A phenylalanine in a loop, preceded by two glutamates, marks this site on the sulfur carrier subunit of molybdopterin synthase from Bacillales. The binder is a nanobody of 122 residues. Every structure and every outcome here is a computed prediction, and none comes from an experiment.

Target sequence: MIKVLFFAGMQEAAGTSEMTWDRETVTVEEVRKHVQEVYPQLVQAGVVPVAVNEEFAGEEDPVQAGDTVAFIPPVSGG

Starting nanobody: QVQLQESGGGLVQAGGSLRLSCAASGRTFGTLDMGWFRQAPGKEREFVAAVSMSTGRTYNADSVKGRFTISRDNAKNTVSLQMNSLKPEDTAVYYCAALAEDYELDGLIAYWGQGTQVTVSS

Co-folded model of the target and the binder:
């Protein structure tokens, strides 16, 4: 199970703070695509920074079962 | 709060090199990761490279692998991005970022610098 976390406006738009995906190995790009399929209202899911296990990640970085993927929309202010 | 100050941007010819620096100040406990993002005109901000604050492990976006190297100086609380073999497509504003836990938001937050312009002429 891959765990996906949403914060701020993405949490509000998704109506939940998290979702899970039953996959063994995918890429960050594939997680973005899956999130957009499940929550089409999350138009930002293709562009906001992502952290895998609390580390920034690029699109081709691997995500494995047991990993946590956080979508981190920019927040305004200091 | 973490405050980030970038330096090292500028104009360079294609094939050239630049070294960006980012100094972190303020409250730095709870910072998990530091890295670089960039935003080209008309495009969204994209990940470039990062380093884990706990392990020192580094990561690069595929588009810059073999050309850009991120490094960290724990004693000076800085991260640097060595950019070699620059291409016009690397032209962007480069932002330093720090990933931290925010207990008021009950989640993760990213602190951003003001950005430094990198322009690569052909």
């Amino acid at each position: 199970m891959i765990k996906v976390l949403f914060f701020a406006g993405m949490q509000e738009a998704a109506g939940t703070s998290e979702m899970t995906w039953d996959r063994e190995t995918v890429t960050v790009e594939e997680v973005r695509k899956h999130v957009q399929e499940v929550y089409p209202q999350l138009v930002q899911a293709g562009v906001v920074p992502v952290a895998v296990n609390e580390e920034f990640a690029g699109e081709e970085d691997p995500v494995q079962a047991g990993d946590t993927v956080a979508f981190i929309p920019p927040v305004s202010g200091g | 709060q973490v405050q980030l100050q970038e330096s090292g941007g500028g104009l360079v010819q294609a094939g050239g090199s630049l070294r960006l620096s980012c100094a972190a100040s303020g409250r730095t406990f709870g910072t998990l990761d530091m890295g670089w993002f960039r935003q080209a005109p008309g495009k969204e901000r994209e990940f470039v490279a990062a380093v884990s604050m706990s392990t020192g492990r580094t990561y690069n976006a595929d588009s810059v692998k073999g050309r850009f190297t991120i490094s960290r100086d724990n004693a000076k609380n800085t991260v640097s991005l060595q950019m070699n073999s620059l291409k016009p497509e690397d032209t962007a504003v480069y932002y330093c970022a720090a990933l931290a836990e925010d207990y008021e938001l009950d989640g993760l937050i990213a602190y951003w610098g003001q950005g430094t312009q990198v322009t690569v002429s052909s």

Numbering runs sequentially along each chain and follows no antibody scheme. In the starting model, the target's Phe56 is surrounded by the binder's Asp33, Phe37, Phe47, Ala50, Ala97 and Leu99. The binder's Leu32 and Glu101 lie near target Glu54, and its Tyr59 hydrogen-bonds to target Glu55. Further along CDR3, residues 108 to 110 meet the target's Phe7, Ile72 and Val75. A script chooses the changes, all in the binder, and each step is compared with the working design, the best one so far.

Step 1 is A98L, in CDR3, and predicted affinity stays about the same. Ala98 only grazes the target's Phe56, and leucine does no more, so the extra hydrocarbon appears to add no useful contact. Nearby, the binder's Leu108 comes away from target Phe7. The starting sequence remains the working design.

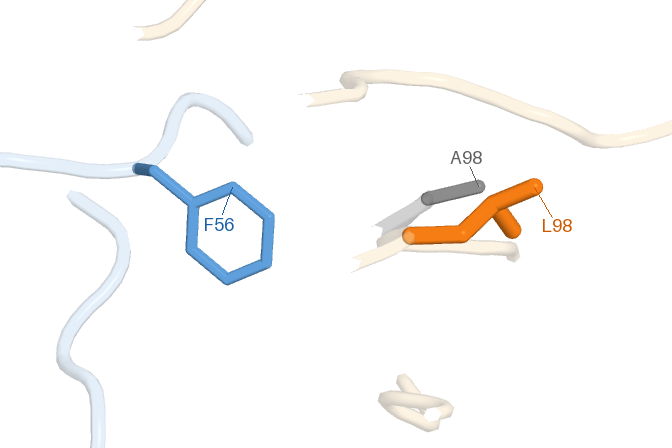
A98L beside target Phe56, with the old side chain in gray, the new one in orange and the target's residues in blue. Each close-up shows one of several predicted models, with close polar atoms joined by dashes; the text goes by what most predictions agree on, which may be fewer bonds.

Step 2 makes R57N, in CDR2, and predicted affinity increases. The arginine only brushes the target's Glu55, and the asparagine has no steady contact with the target at all. Although arginine could pair with a glutamate, it forms no salt bridge here, so little is given up by removing it. The contacts do not explain the gain itself. Asn57 joins the working design.

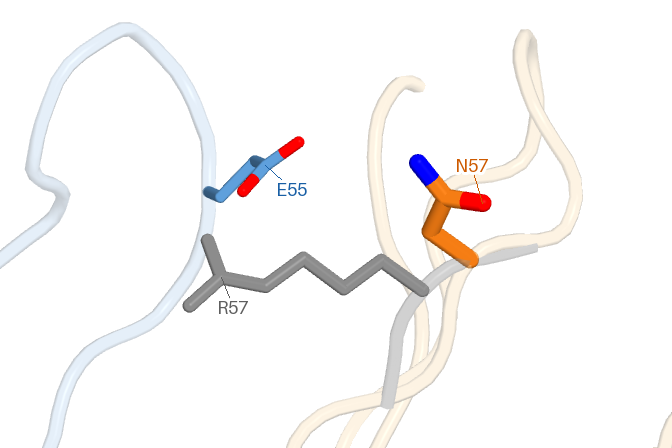
R57N near target Glu55.

With I109M in CDR3, step 3, predicted affinity is lower. Both side chains rest on the target's Val75. The variant even adds contacts: the binder's Ala110 meets target Ile72 and makes a backbone hydrogen bond with Val75, and its Trp112 reaches target Pro74. These do not account for the decline, although a flexible methionine may cost more to hold still than a branched isoleucine. Ile109 stays.

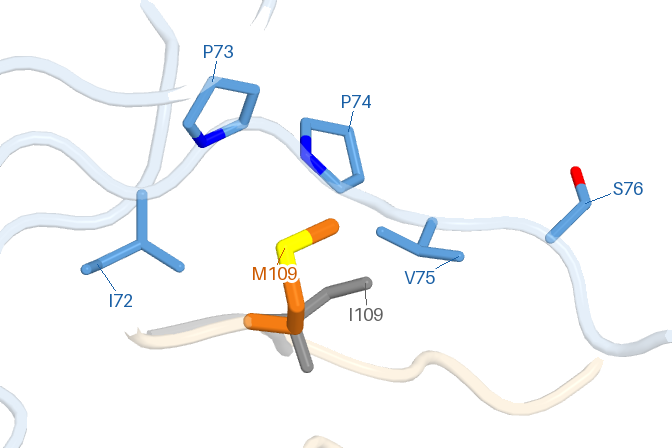
I109M beside the target stretch from Ile72 to Ser76, including Val75.

Step 4 is Y59K, in CDR2, and predicted affinity is much higher. In the working design the tyrosine lies against the target's Glu55. Lysine forms a salt bridge with that glutamate and also hydrogen-bonds to the backbone of target Phe56. This face of the target is acidic, with Glu54, Glu55, Glu60 and Asp61 close in sequence, and a positive charge on a long, flexible arm plausibly suits it better than a neutral ring. The working design now carries Asn57 and Lys59.

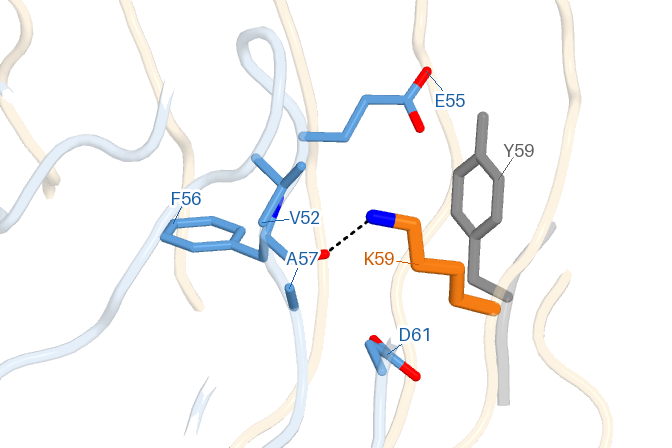
Y59K with target Glu55, Phe56, Ala57 and Asp61.

Step 5 combines L32H in CDR1 with K59Y in CDR2, and predicted affinity decreases sharply. The variant cannot be placed reliably on the target, so there are no new contacts to read. It gives up Leu32, which leans on target Glu54, and Lys59, with its salt bridge and backbone hydrogen bond. Undoing the previous gain probably explains some of the loss, and the histidine's share is unknown. Neither change is kept.

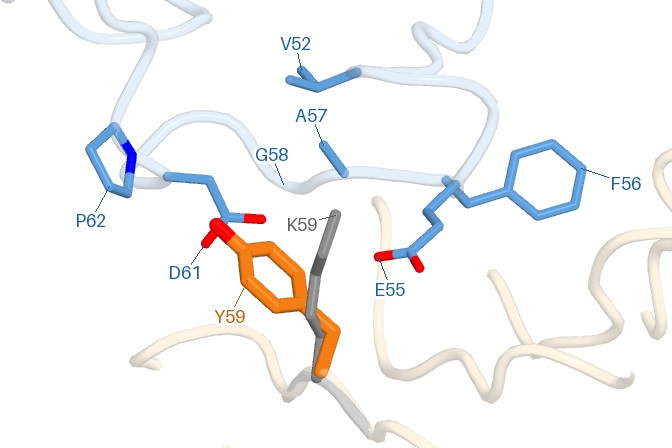
K59Y, with the variant laid onto the earlier design's pose, near target Glu55, Phe56 and Asp61.

D33E in CDR1 and L99F in CDR3 make up step 6, for which predicted affinity is far lower. No dependable binding arrangement emerges. In the working design, Asp33 touches the target's Glu55 and Phe56 and hydrogen-bonds to the Phe56 backbone, while Leu99 fits among target Glu54, Phe56 and Ile72. Both replacements are larger and could crowd the center of the site, but this step cannot separate them. Both are dropped.

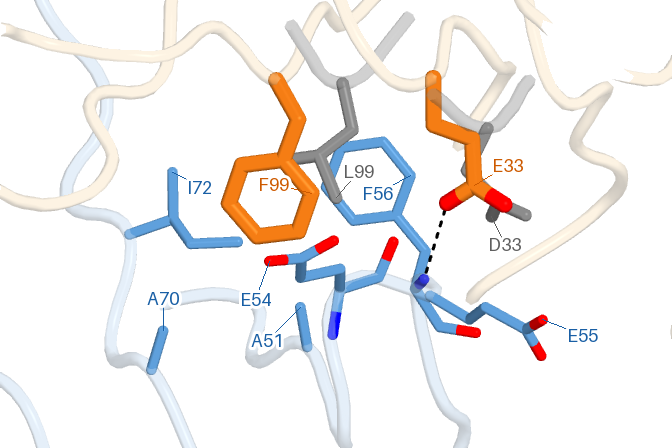
L99F and D33E among target Glu54, Glu55, Phe56 and Ile72.

Step 7 brings A50K, in CDR2, and a large decrease in predicted affinity. The alanine sits at the edge of the target's Phe56. The new lysine lies along Glu55 and Phe56 and forms a salt bridge with Glu55, and the binder's Leu99 also reaches that glutamate. However, Lys59 loses both its salt bridge and its backbone hydrogen bond, and binder Ala110 leaves Phe56. The second lysine seems to compete with the first for one partner, while placing a long, charged side chain beside an aromatic ring. Ala50 is retained.

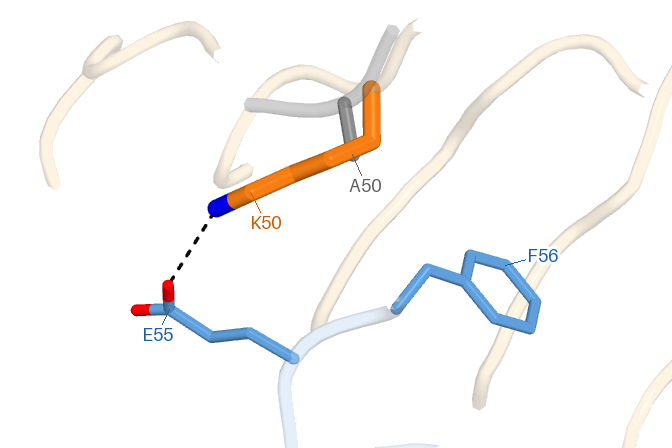
A50K against target Glu55 and Phe56.

In step 8, D33S comes with K59Y, and predicted affinity decreases. Ser33 keeps the hydrogen bond to the backbone of target Phe56 and the contact with Glu55, but lies less closely against Phe56. Tyr59 touches and hydrogen-bonds to Glu55 in place of lysine's salt bridge and backbone bond. The binder's Ser52 gains a hydrogen bond to Glu55, and Leu99 touches it too. Given step 4, losing the lysine is a likely cause, and the serine's own effect remains open. The working design is unchanged.

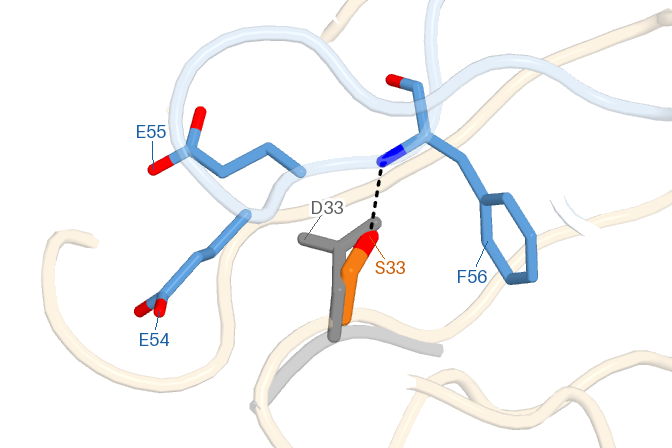
D33S beside target Glu54, Glu55 and Phe56.

Step 9 pairs L32Y in CDR1 with D106W in CDR3, and predicted affinity is lower. Tyrosine leans on the target's Glu54 as leucine does, and tryptophan, like the aspartate it replaces, only skims target Phe7. The binder's Glu101 is no longer close to Glu54, which should ease a repulsion, so the contacts leave the loss unexplained. Neither aromatic ring finds a new partner, and neither is carried forward.

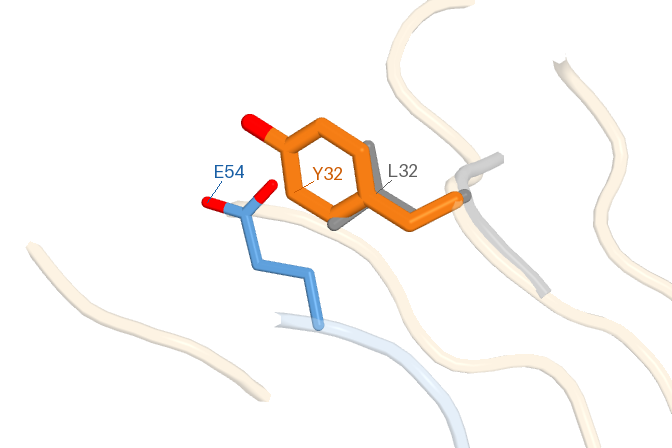
L32Y next to target Glu54.

For D33V, step 10, predicted affinity is much lower. The model no longer settles on a trustworthy complex. Valine is close to aspartate in size, but it is branched near the backbone and its side chain cannot form hydrogen bonds. Since serine keeps the bond to the backbone of target Phe56 in step 8, the inference is that this position needs a compact polar group. Asp33 stays.

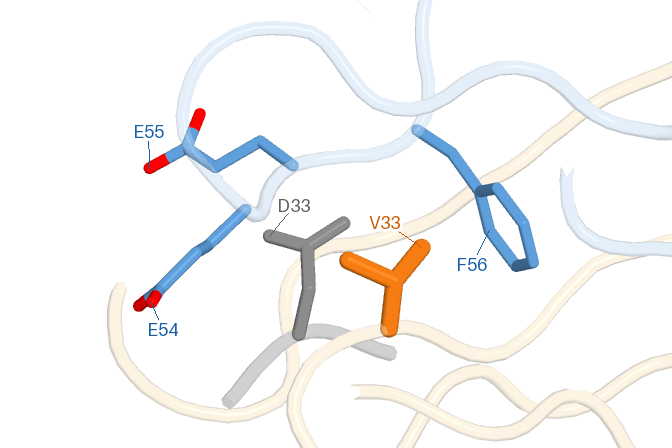
D33V near target Glu54, Glu55 and Phe56.

Step 11 makes two CDR3 changes, L99K and D106K, and predicted affinity decreases steeply. Lys99 still touches the target's Phe56 and Ile72, reaches Ala51 and hydrogen-bonds to the Glu54 backbone. Lys106 stays as marginal to target Phe7 as the aspartate is. Elsewhere, binder Ala50 closes on Phe56, Lys59 switches its salt bridge from target Glu55 to Asp61, Leu32 leaves Glu54 and Asp33 leaves Glu55. A charge in leucine's largely hydrophobic niche may be costly, though the two changes are not tested apart. Both are discarded.

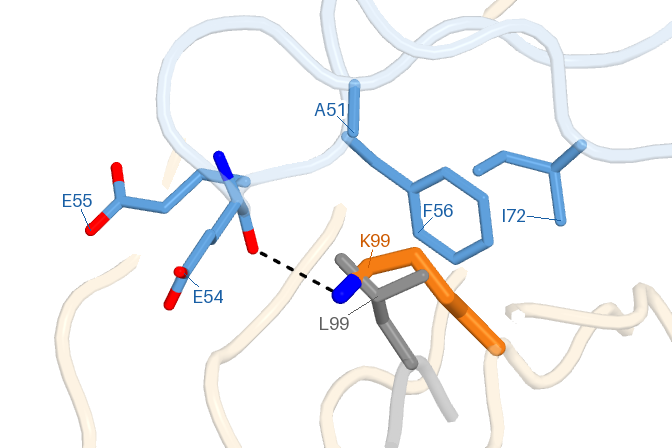
L99K among target Ala51, Glu54, Phe56 and Ile72.

With A110R in CDR3, step 12, predicted affinity is far lower. The alanine rests against the target's Phe56, whereas the arginine variant has no well-defined position on the target. A long, charged side chain probably finds neither room nor an acidic partner in this close hydrophobic contact. The working design keeps Ala110.

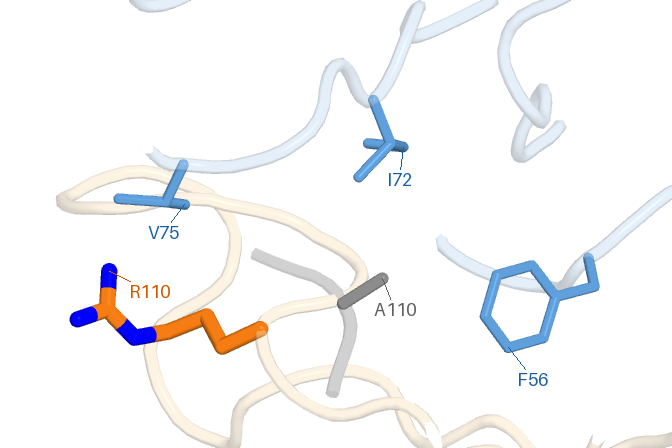
A110R, with the variant laid onto the earlier design's pose, near target Phe56, Ile72 and Val75.

Step 13 joins D33Y in CDR1 to A98D in CDR3, and the decrease in predicted affinity is large. The modelled complex is too uncertain to interpret. Tyrosine puts a bulky ring where Asp33 bonds to the backbone of target Phe56, and aspartate adds a negative charge where Ala98 only grazes that residue. Position 98 accepts leucine in step 1, but that says little about a charge, so either change could be responsible. Neither is adopted.

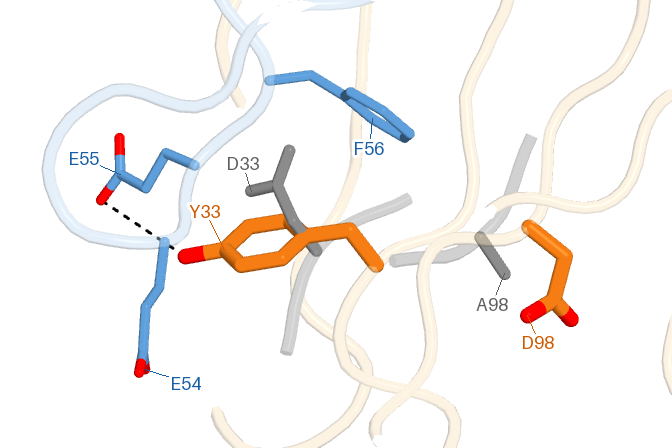
D33Y and A98D near target Glu54, Glu55 and Phe56.

Step 14 places D33F and G35M in CDR1, and predicted affinity is again much lower. No convincing fit to the target is found. Phenylalanine cannot supply aspartate's side-chain hydrogen bond, and methionine adds bulk where glycine lies just within reach of target Phe56. Together they may overfill the space around that ring. The pair is set aside.

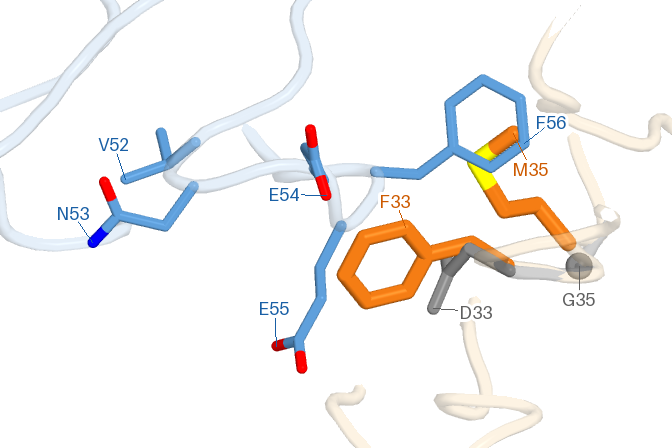
D33F and G35M, with the variant laid onto the earlier design's pose, along target Val52 to Phe56.

L108M and I109T, neighbors in CDR3, form step 15, and predicted affinity decreases. Leu108 spans the target's Phe7 and Ile72, while methionine keeps Phe7 but trades Ile72 for Glu54. Threonine still touches target Val75, with less hydrophobic surface than isoleucine. Lys59 gains a salt bridge to target Asp61 and binder Glu101 moves away from Glu54, yet these do not compensate. Poorer hydrophobic contact is a reasonable explanation, without singling out either change. Leu108 and Ile109 remain.

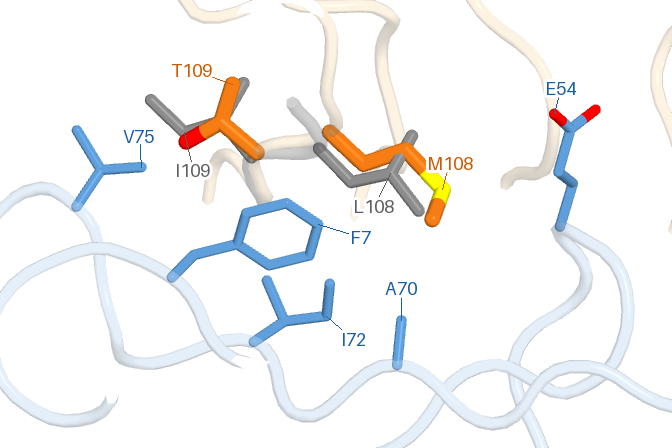
L108M and I109T with target Phe7, Glu54, Ile72 and Val75.

Step 16 is L99F on its own, and predicted affinity is far lower. The variant has no reliable placement on the target. Leucine's niche among target Glu54, Phe56 and Ile72 apparently cannot take a larger, rigid ring, even a hydrophobic one. This change could by itself account for step 6, which leaves the effect of Glu33 unresolved. Leu99 is kept.

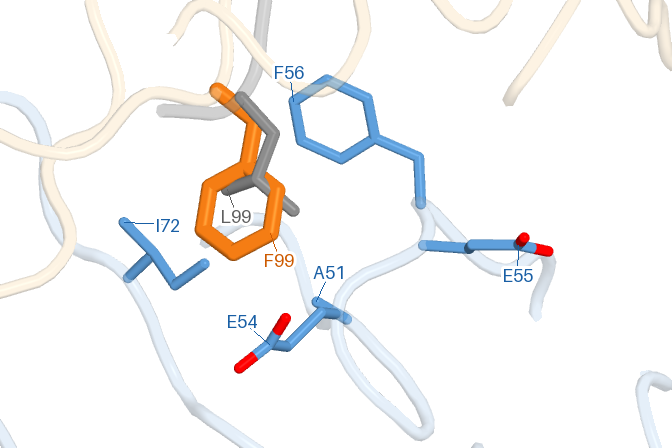
L99F among target Ala51, Glu54, Phe56 and Ile72.

Step 17 combines D33S in CDR1 with G107M in CDR3, and predicted affinity increases. As in step 8, serine lies less closely against target Phe56 but keeps the backbone hydrogen bond and the Glu55 contact. Methionine settles against the target's Phe7, which glycine only approaches. The binder's Ala50 closes on Phe56 and its Ser52 hydrogen-bonds to Glu55, while Lys59 loses its backbone bond and rests on target Ala57. Removing a negative charge beside Glu55 and covering an aromatic ring could both help, and neither is isolated. Both enter the working design.

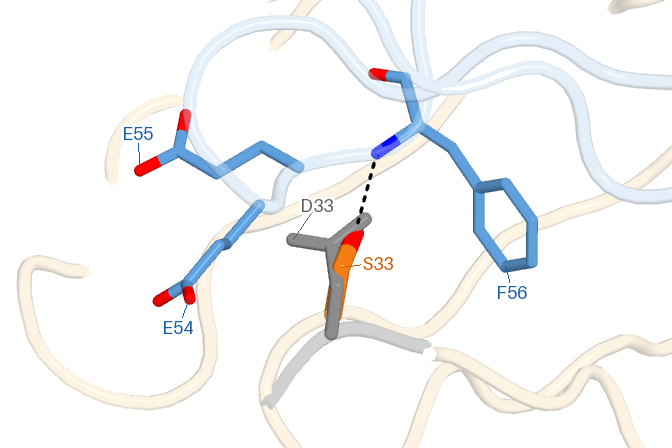
D33S with target Glu54, Glu55 and Phe56.

Step 18 is G35L, in CDR1, and predicted affinity decreases greatly. The model cannot position the variant with any certainty. Glycine makes only slight contact with the target's Phe56, but its lack of a side chain may be what leaves room for the ring. The result with methionine in step 14 fits that reading. Gly35 stays.

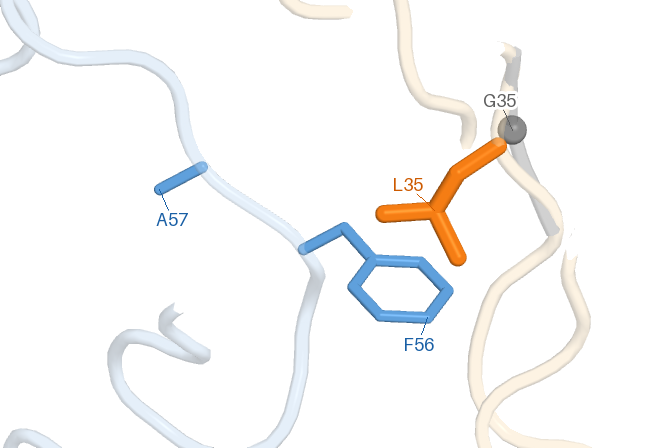
G35L, with the variant laid onto the earlier design's pose, near target Phe56 and Ala57.

The best design overall is that of step 17, carrying D33S, R57N, Y59K and G107M. Its predicted affinity is much higher than that of the starting nanobody, and its interface is modelled with confidence.

Final nanobody: QVQLQESGGGLVQAGGSLRLSCAASGRTFGTLSMGWFRQAPGKEREFVAAVSMSTGNTKNADSVKGRFTISRDNAKNTVSLQMNSLKPEDTAVYYCAALAEDYELDMLIAYWGQGTQVTVSS

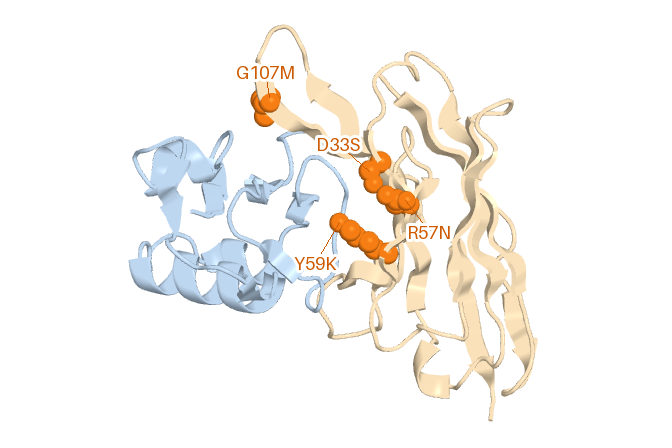
The whole final complex, with the target in pale blue, the binder in pale orange and the side chains that differ from the start as orange spheres.

The predictions favor a binder that encloses the target's Phe56 without crowding it. Binder Phe37, Phe47, Ala97 and Leu99 line that space, with small residues preferred at Gly35, Ala50 and Ala110. Position 99 does best with leucine among the residues tried. Position 33 appears to need a short polar side chain, serine or aspartate, that can hydrogen-bond to the Phe56 backbone.

Toward the target's acidic loop, the predictions favor lysine over tyrosine at binder position 59, and asparagine over arginine at 57. Lys59 first pairs with target Glu55, but in the final model it lies against Ala57 and Asp61 while binder Ser52 hydrogen-bonds to Glu55, so its value may not depend on one fixed salt bridge. In CDR3, the favored design covers target Phe7 and Ile72 with Met107 and Leu108, and retains Ile109.

The changes to avoid, by these predictions, are added bulk at binder positions 35 and 99, hydrophobic or aromatic side chains at 33, and long positive side chains at 50, 110 and probably 99. Positive charge appears to help where it can reach the acidic loop without disturbing the close fit around the target's Phe56.